Interviewer: A single tryptophan sits in this binding site, on a GNAT superfamily N-acetyltransferase from the Rhizobium/Agrobacterium group.

The target sequence is: MTSDNEQFELQFLDGSQERCINREARDFCLEMIRQTYAIDYHAQWHADLDALLQTGDGNWYAEASRGAFCVVYNASGNMIATGGLHGFSRKPGTVARLGPRYDQHAAVCQLVRVYLAPCMRGKGLGTRIVTRLEETALKLGYQISYLHADALAASTLRFWEHCGYREFGRFSYDANGRVDMSVDFDKPLC

The starting minibinder, 85 residues long, is: GLSFIKEWEDVYALALIENLKQEFDNPVLKEFYEKLSKGGSLSKEDKERLYEAVEEIYKSPEGKEVVEKVLKHIFRRMKNGFGAF

Modelled complex:
Amino acid sequence: MTSDNEQFELQFLDGSQERCINREARDFCLEMIRQTYAIDYHAQWHADLDALLQTGDGNWYAEASRGAFCVVYNASGNMIATGGLHGFSRKPGTVARLGPRYDQHAAVCQLVRVYLAPCMRGKGLGTRIVTRLEETALKLGYQISYLHADALAASTLRFWEHCGYREFGRFSYDANGRVDMSVDFDKPLC
Amino acid sequence: GLSFIKEWEDVYALALIENLKQEFDNPVLKEFYEKLSKGGSLSKEDKERLYEAVEEIYKSPEGKEVVEKVLKHIFRRMKNGFGAF
């Protein structure tokens, strides 16, 4: 942990970098999922994280795929946060459920994998990540940002509301034999 | 014990109910699931009835195992949840 003016290095993955950074990002996300949900890697559930390891059209987070993924390092060189976005239409289940809500699916992105290491929460880093993702979404031509978050994580729900997102629904889903709940949020991008 | 259920917020009660109703046919769980799913809230008396229903399930070894697994998971999410999927 550095001083009060701690330097964080936020960078977007651009496909020209070392492939080890993409693998590190995938592994970081899987560890956050394991810590919070007691869920190990599952190919169908974590296909977007495997997409980080692909080149060309296979990478959902490549600019040519209208995606983006960023990582944050602390001064010691440790990854401490992630954030990603991809098109709304990447997830057929989400499109089936929420398609009628949006007139133009191509104008909607989904924020995903916004994870902070526990020690980094409450310091404004999440807001910085979301701001950068929203700016990138605008440059990619999106008009609406959608996400869902854990209904049981009250601080997370307050965080998204603080970022200007508005709850519009809730849904339950099967999570490897248990029932989990999410809150649907969206926000018009300026 | 399980007496904390009497003080729980509705979102956590709903999470517990959703998971227990899959495994146990209990009329109190069904009643409160329907109430909460329609946007209702549980009164203090409702939460006492929920606590008693969960305690009844908890008496058997199978019920105890399921209840403890579900509660552990809810508490983990209360303390550690963050981000977007």

How do they meet?

Designer: That tryptophan, target Trp160, meets the binder's C-terminal loop, while two binder helices cover target Leu152 and Val179. None of these binders has been made or assayed, so structures and binding effects alike are computed. Substitutions are always in the binder, and residues numbered above 100 always belong to the target. Each candidate is compared with the parent sequence, the best design so far.

Interviewer: Would I regret ordering p.Leu14Tyr, p.Val70Ile and p.Phe85Arg together?

Designer: Leu14 touches Met181, Val70 has no steady partner, and Phe85 lies against target Tyr37 and His148. Not really; predicted binding is about unchanged, and the parent stays. Tyr14 and Ile70 behave like their predecessors, while Arg85 adds hydrogen bonds to Arg113 and Tyr173 without evident benefit.

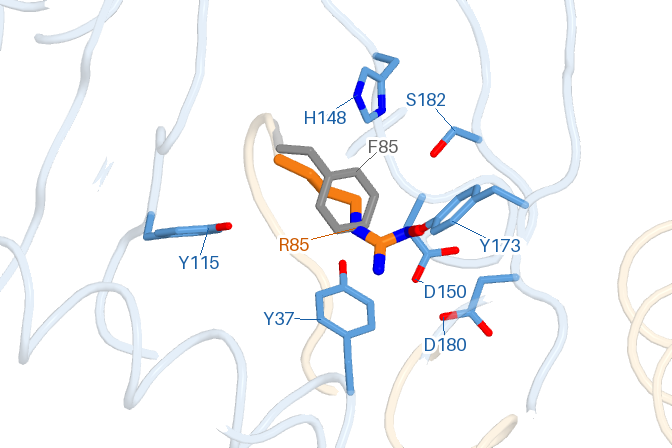
Binder p.Phe85Arg near target Tyr37, His148 and Tyr173, with the old side chain gray, the new one orange and target residues blue. Throughout, dashed lines are the polar contacts of just the one model drawn; some don't hold up in repeat predictions, and the text doesn't count them.

Interviewer: Does combining p.Glu18Leu, p.His73Trp, p.Lys79Glu and p.Phe85Arg gain or lose affinity?

Designer: Glu18 hydrogen-bonds to Ser172, His73 to Arg178, Lys79 is free, and Phe85 touches target Tyr37 and His148. This candidate gains greatly in predicted affinity and becomes the parent sequence. Leu18 covers Val179 and Met181, Trp73 spans Leu152, Arg178 and Asp180, and Glu79 grazes Arg121. Arg85 now forms salt bridges with Asp150 and Asp180. Nonpolar burial and charge pairing probably contribute, though no substitution is isolated.

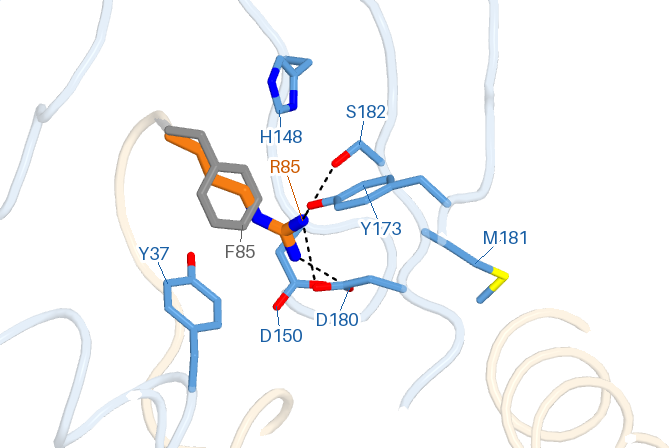
Binder p.Phe85Arg near target Asp150, Tyr173 and Asp180.

Interviewer: Estimate whether p.Gln22Arg with p.Val70Ile improves, impairs or maintains binding.

Designer: Gln22 rests on Val179, and Val70 grazes Arg178. The pair likely maintains predicted binding, so neither is kept. Ile70 remains marginal, and Arg22 adds a salt bridge to Asp174, perhaps worth little because water competes for both charges.

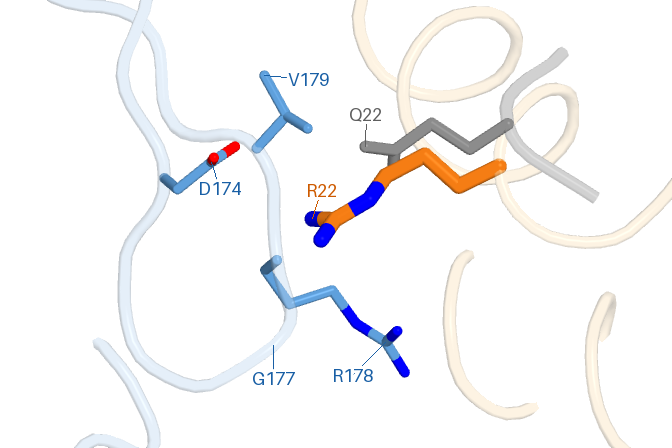
Binder p.Gln22Arg near target Asp174 and Val179.

Interviewer: I wonder whether p.Tyr12Lys, p.Val70Glu and p.Phe82His make a weaker binder.

Designer: Tyr12 holds Leu152, Val70 skims Arg178, and Phe82 nestles among Leu116, Arg121 and Phe159. Yes, far weaker in prediction. No reliable bound arrangement emerges, so I can only infer that more polar side chains poorly replace the two aromatic contacts.

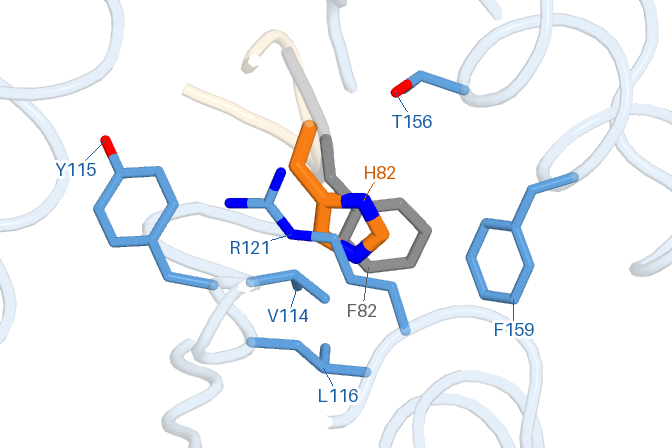
Binder p.Phe82His near target Leu116, Arg121 and Phe159.

Interviewer: Is a candidate with p.Asn19Phe, p.Gln22Thr, p.Phe82Trp and p.Arg85Tyr one I'd regret ordering?

Designer: Asn19 bonds to Val179's backbone, Gln22 touches that valine, Phe82 meets Leu116 and Phe159, and Arg85 pairs with Asp150 and Asp180. Probably; modelled binding gets much worse. Phe19 loses steady contact, Thr22 only grazes Asp174, and Tyr85 cannot form salt bridges, although Trp82 reaches additional residues. The lost polar anchors plausibly dominate.

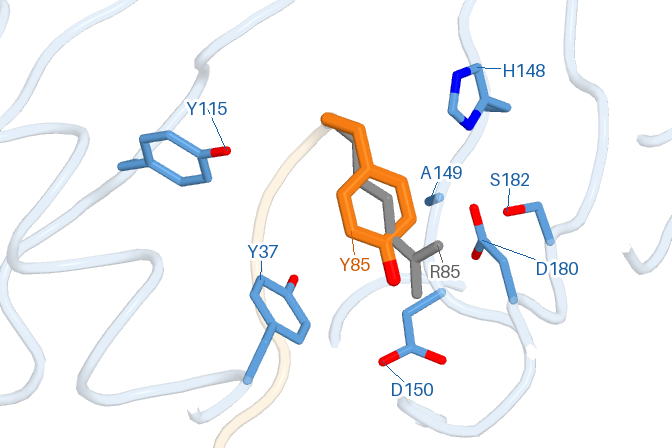
Binder p.Arg85Tyr near target Tyr37, Asp150 and Asp180.

Interviewer: Explain whether p.Tyr12Arg, p.Met78Gln and p.Arg85Lys together gain or lose affinity.

Designer: Tyr12 lies on Leu152 and bonds to its backbone, Met78 brushes it, and Arg85 bridges both aspartates. They lose much predicted affinity. Arg12 and Gln78 hardly reach Leu152, and Lys85 pairs with Asp180 but misses Asp150. Charge alone may not replace arginine's broad, forked tip, though uncovering Leu152 could matter as much.

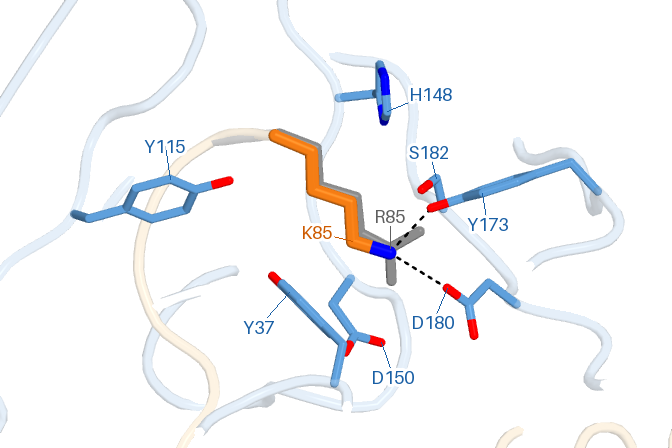
Binder p.Arg85Lys near target Asp150, Tyr173 and Asp180.

Interviewer: What is your estimate for p.Glu7Asn with p.Gln22Arg?

Designer: Glu7 has no lasting target contact, and Gln22 touches Val179. Binding is expected to hold level, and the parent stays. Asn7 remains uninvolved, and Arg22 again pairs with Asp174, suggesting that this bridge adds little by itself.

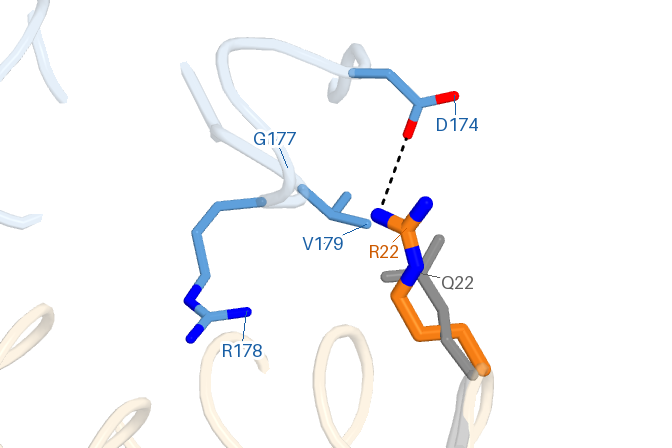
Binder p.Gln22Arg near target Asp174, Arg178 and Val179.

Interviewer: Might p.Val11Ile, p.Arg76Ile and p.Arg85Gln weaken the binder?

Designer: Val11 touches Ala151, Arg76 bonds to the backbone of target Gln35, and Arg85 engages the aspartates. Yes, it is predicted to be weaker. Ile11 additionally reaches Met181, but Ile76 loses the hydrogen bond, and Gln85 bonds to Ser182 with no salt bridges. The extra packing apparently cannot cover those losses.

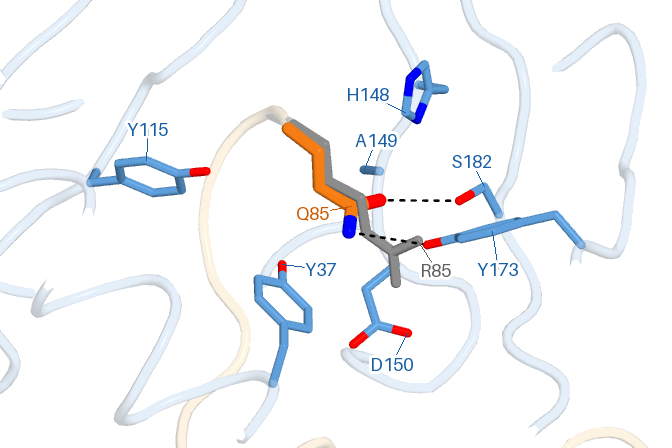
Binder p.Arg85Gln near target His148, Asp150 and Ser182.

Interviewer: Would I regret p.Arg77Met, p.Asn80Lys, p.Gly81Phe and p.Arg85Phe, binding-wise?

Designer: Both arginines pair with Asp150 and Asp180, while the backbones of Asn80 and Gly81 bond to Arg121 and Thr156 respectively. Probably; computed binding is far worse. The binder cannot be placed with confidence. Leaving the aspartates without partners and crowding position 81 are plausible causes.

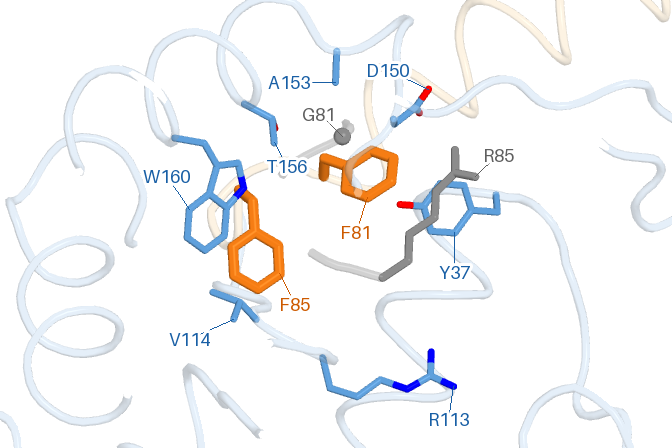
Binder p.Arg85Phe and p.Gly81Phe, overlaid on the parent's pose, near target Tyr37, Asp150 and Thr156.

Interviewer: Does affinity rise or fall with p.Leu18Phe and p.Ala84Phe?

Designer: Leu18 covers Val179 and Met181, and Ala84 tucks against Val114, Leu147 and Trp160. Predicted affinity falls sharply. There is no trustworthy complex to inspect, but a phenyl ring may simply not fit the alanine's space.

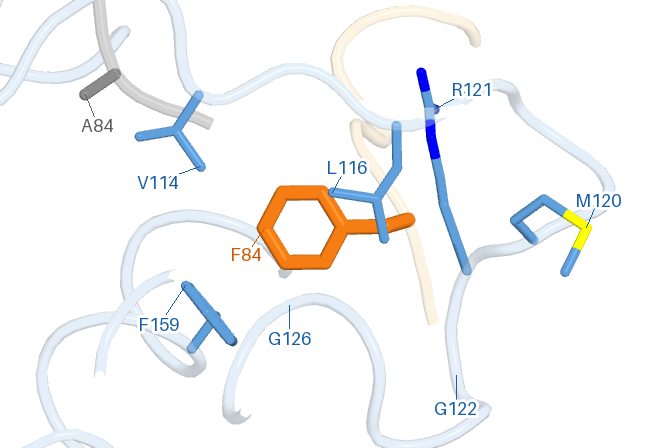
Binder p.Ala84Phe, overlaid on the parent's pose, near target Val114, Leu116 and Phe159.

Interviewer: Do p.Gln22Arg, p.Lys69Glu and p.Gly81Ser improve, impair or maintain binding?

Designer: Gln22 touches Val179, Lys69 skims Arg178, and Gly81 bonds to Thr156 through its backbone. They likely improve it, by prediction, and all three enter the parent sequence. Ser81 keeps that bond and adds hydrogen bonds to target Tyr37 and Asp150. Glu69 still only skims Arg178, but with a complementary charge. Arg22 pairs with Asp174, which makes little difference in earlier candidates, so I suspect the other two.

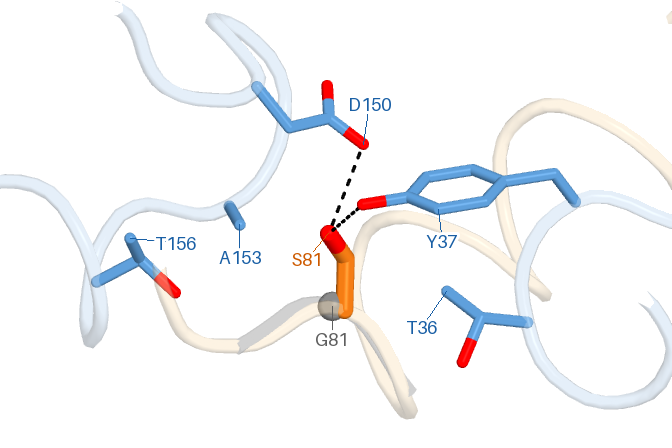
Binder p.Gly81Ser near target Tyr37, Asp150 and Thr156.

Interviewer: Can you tell me whether p.Trp73Met with p.Arg85His makes it weaker?

Designer: Trp73 spans Leu152, Arg178 and Asp180, and Arg85 bridges the aspartates. Yes, the modelled binder is much weaker. Met73 retains only Arg178, and His85 bonds to target Tyr37 but forms no salt bridges. A smaller contact surface and a shorter, mostly neutral side chain could both contribute.

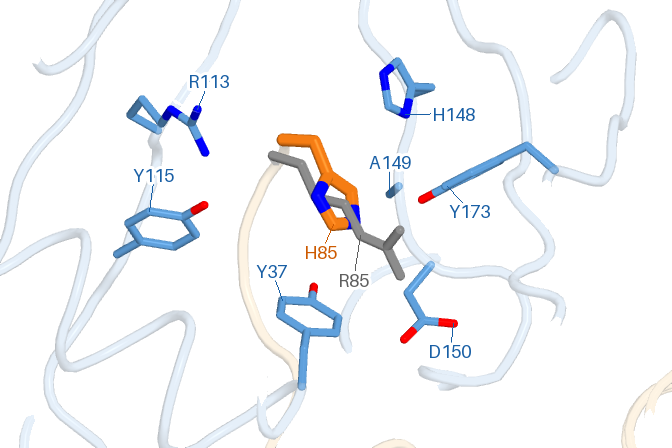
Binder p.Arg85His near target Tyr37, His148 and Asp150.

Interviewer: Would ordering p.Leu18Glu, p.Arg22Gln, p.Ser81Gly and p.Arg85Phe be cause for regret?

Designer: Leu18 covers Val179 and Met181, Arg22 pairs with Asp174, and Ser81 and Arg85 both engage Asp150. Probably; restoring these starting residues makes predicted binding far worse. Glu18 regains Ser172 but leaves Met181, Gly81 keeps only its backbone bond, and Gln22 and Phe85 make glancing contacts. Both nonpolar cover and the polar network seem to suffer.

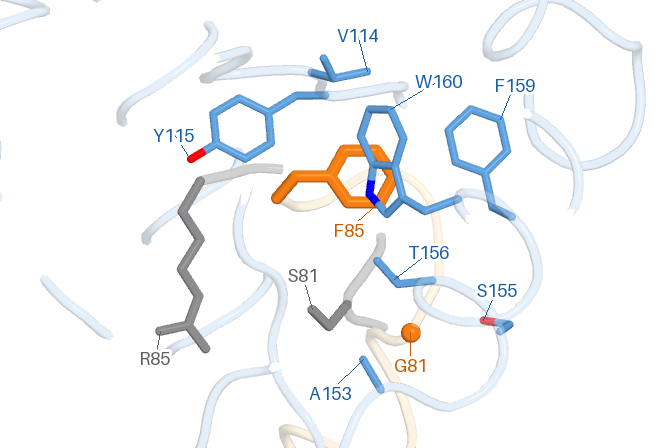
Binder p.Arg85Phe and p.Ser81Gly near target Tyr115, Thr156 and Trp160.

Interviewer: Explain whether p.Trp73Met, p.Ser81Gly and p.Ala84Pro gain or lose affinity against the parent.

Designer: Trp73 lies across Leu152 and Arg178, Ser81 bonds to target Tyr37 and Asp150, and Ala84 pairs backbone to backbone with Arg113 and Val114. The candidate loses computed affinity. Met73 and Gly81 make only faint contact. Pro84 touches more nonpolar residues but loses the backbone pairing, plausibly in part because proline has no amide hydrogen to donate.

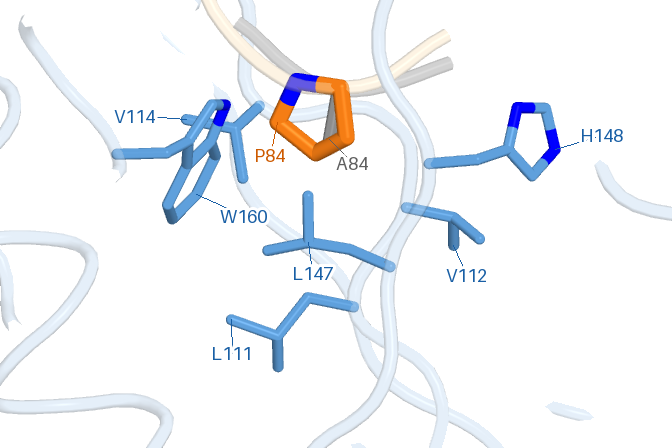
Binder p.Ala84Pro near target Val114, Leu147 and Trp160.

Interviewer: Estimate the effect of p.Arg22Gln with p.Arg85Phe.

Designer: Arg22 pairs with Asp174, and Arg85 with Asp150 and Asp180. The pair is expected to impair binding. Gln22 keeps Val179 and Phe85 rests on target Tyr37 and His148, but the salt bridges go, as do binder Ser81's side-chain hydrogen bonds. Since glutamine and arginine seem interchangeable at 22, position 85 is the likelier cause.

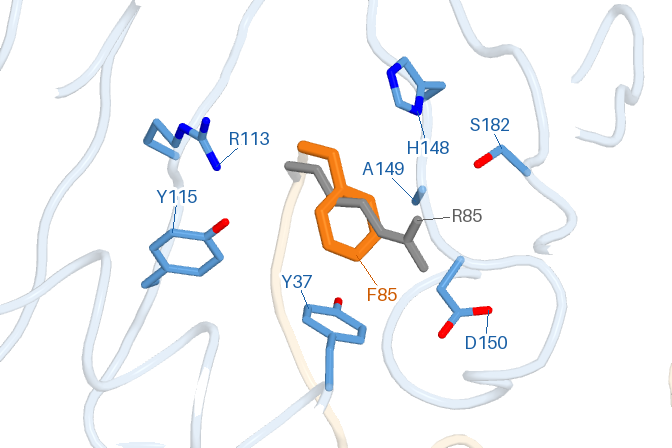
Binder p.Arg85Phe near target Tyr37, His148 and Asp150.

Interviewer: I wonder if p.Ala15Ser, p.Arg76Gln, p.Ser81Gln and p.Gly83Pro give a weaker binder.

Designer: Ala15 touches Leu152, while Arg76 bonds to target Gln35, Ser81 to target Tyr37 and Asp150, and Gly83 to Trp160. Yes, weaker as modelled. Ser15 keeps its contact, but both glutamines lose those bonds. Pro83 adds packing, while neighbouring Ala84 loses its bond to Arg113. The loop may need small residues to seat properly.

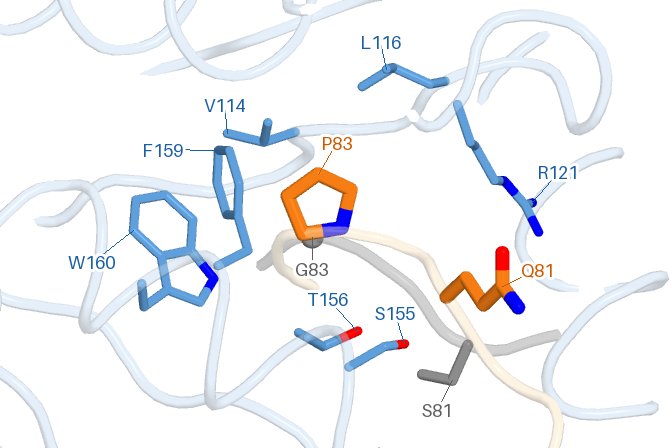
Binder p.Gly83Pro and p.Ser81Gln near target Arg121, Phe159 and Trp160.

Interviewer: Is p.Ile74Met with p.Phe82Trp something I'd regret ordering?

Designer: Ile74 touches Leu152, and Phe82 sits among Leu116, Arg121 and Phe159. No, predicted binding improves, and this becomes the parent sequence. Trp82 extends to Val114 and Tyr115. Met74 keeps Leu152 and binder Met78 settles against it, although Trp73 leaves it and Tyr12 loses its hydrogen bond. The larger ring may fill its pocket better, but Trp82 also appears in an earlier losing combination, and neither substitution is isolated.

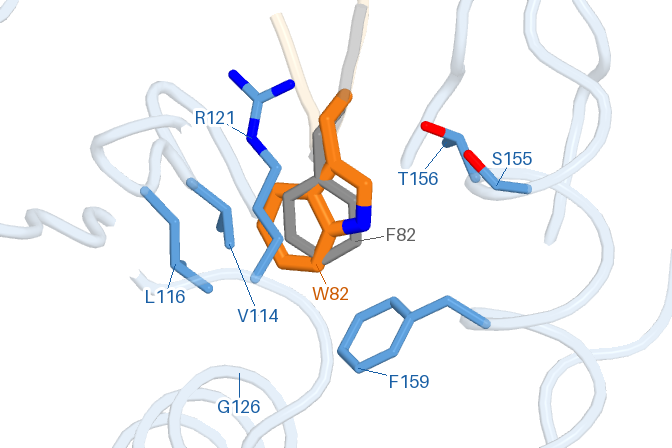
Binder p.Phe82Trp near target Val114, Leu116, Arg121 and Phe159.

Interviewer: Do p.Asn80Gln, p.Gly83Val and p.Arg85Leu gain or lose affinity?

Designer: Asn80's backbone bonds to Arg121 and Gly83's to Thr156 and Trp160, while Arg85 engages Tyr173, Asp180 and Ser182. They lose a great deal of predicted affinity. Gln80 shifts to target Thr36, Val83 loses the Trp160 bond, and Leu85 merely leans on target Tyr37 and His148. Binder Ser81's side-chain bonds also vanish, suggesting that the loop's polar contacts depend on one another.

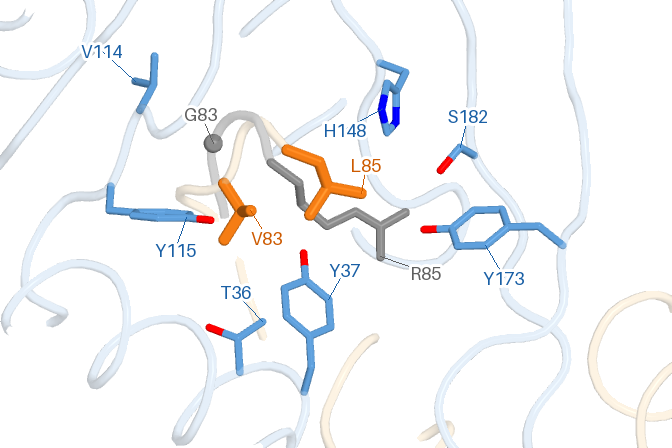
Binder p.Arg85Leu and p.Gly83Val near target Tyr37, Tyr115 and His148.

Interviewer: Which design is best overall?

Designer: The parent carrying p.Glu18Leu, p.Gln22Arg, p.Lys69Glu, p.His73Trp, p.Ile74Met, p.Lys79Glu, p.Gly81Ser, p.Phe82Trp and p.Phe85Arg. It is predicted to bind far better than the start, with a confidently modelled interface.

Its sequence is: GLSFIKEWEDVYALALILNLKREFDNPVLKEFYEKLSKGGSLSKEDKERLYEAVEEIYKSPEGKEVVEEVLKWMFRRMENSWGAR

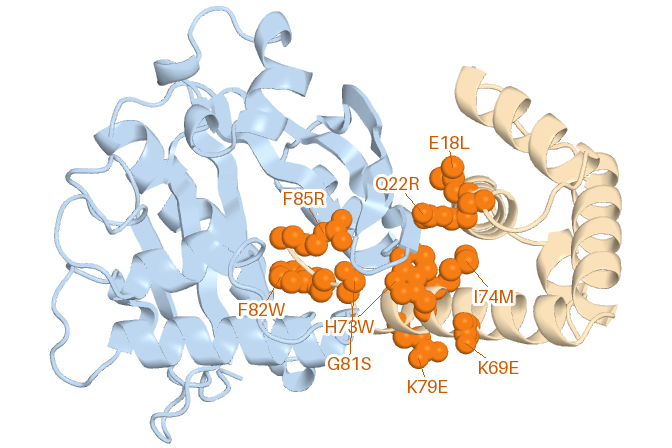
The whole final complex, with the target pale blue, the binder pale orange and side chains that differ from the start as orange spheres.

Interviewer: What does this target want from a binder?

Designer: The predictions favor a closely fitted terminal loop: serine at 81 to bond with target Tyr37 and Asp150, a large aromatic at 82 against Leu116 and Phe159, and small Gly83 and Ala84 to preserve backbone bonding. They favor arginines at 77 and 85 facing the acidic patch of Asp150 and Asp180, although Arg85's arrival pays off only alongside other substitutions.

On the helices, they favor leucine at 18 over Val179 and Met181, tryptophan at 73 against Arg178, and nonpolar cover for Leu152 from Tyr12, Met74 and Met78, with Asn19 and Arg76 bonding to the target's backbone. The salt bridge from position 22 looks optional. They disfavor combinations that replace Arg85, put bulk or proline at 81, 83 or 84, or trade the aromatics at 12 and 82 for more polar side chains.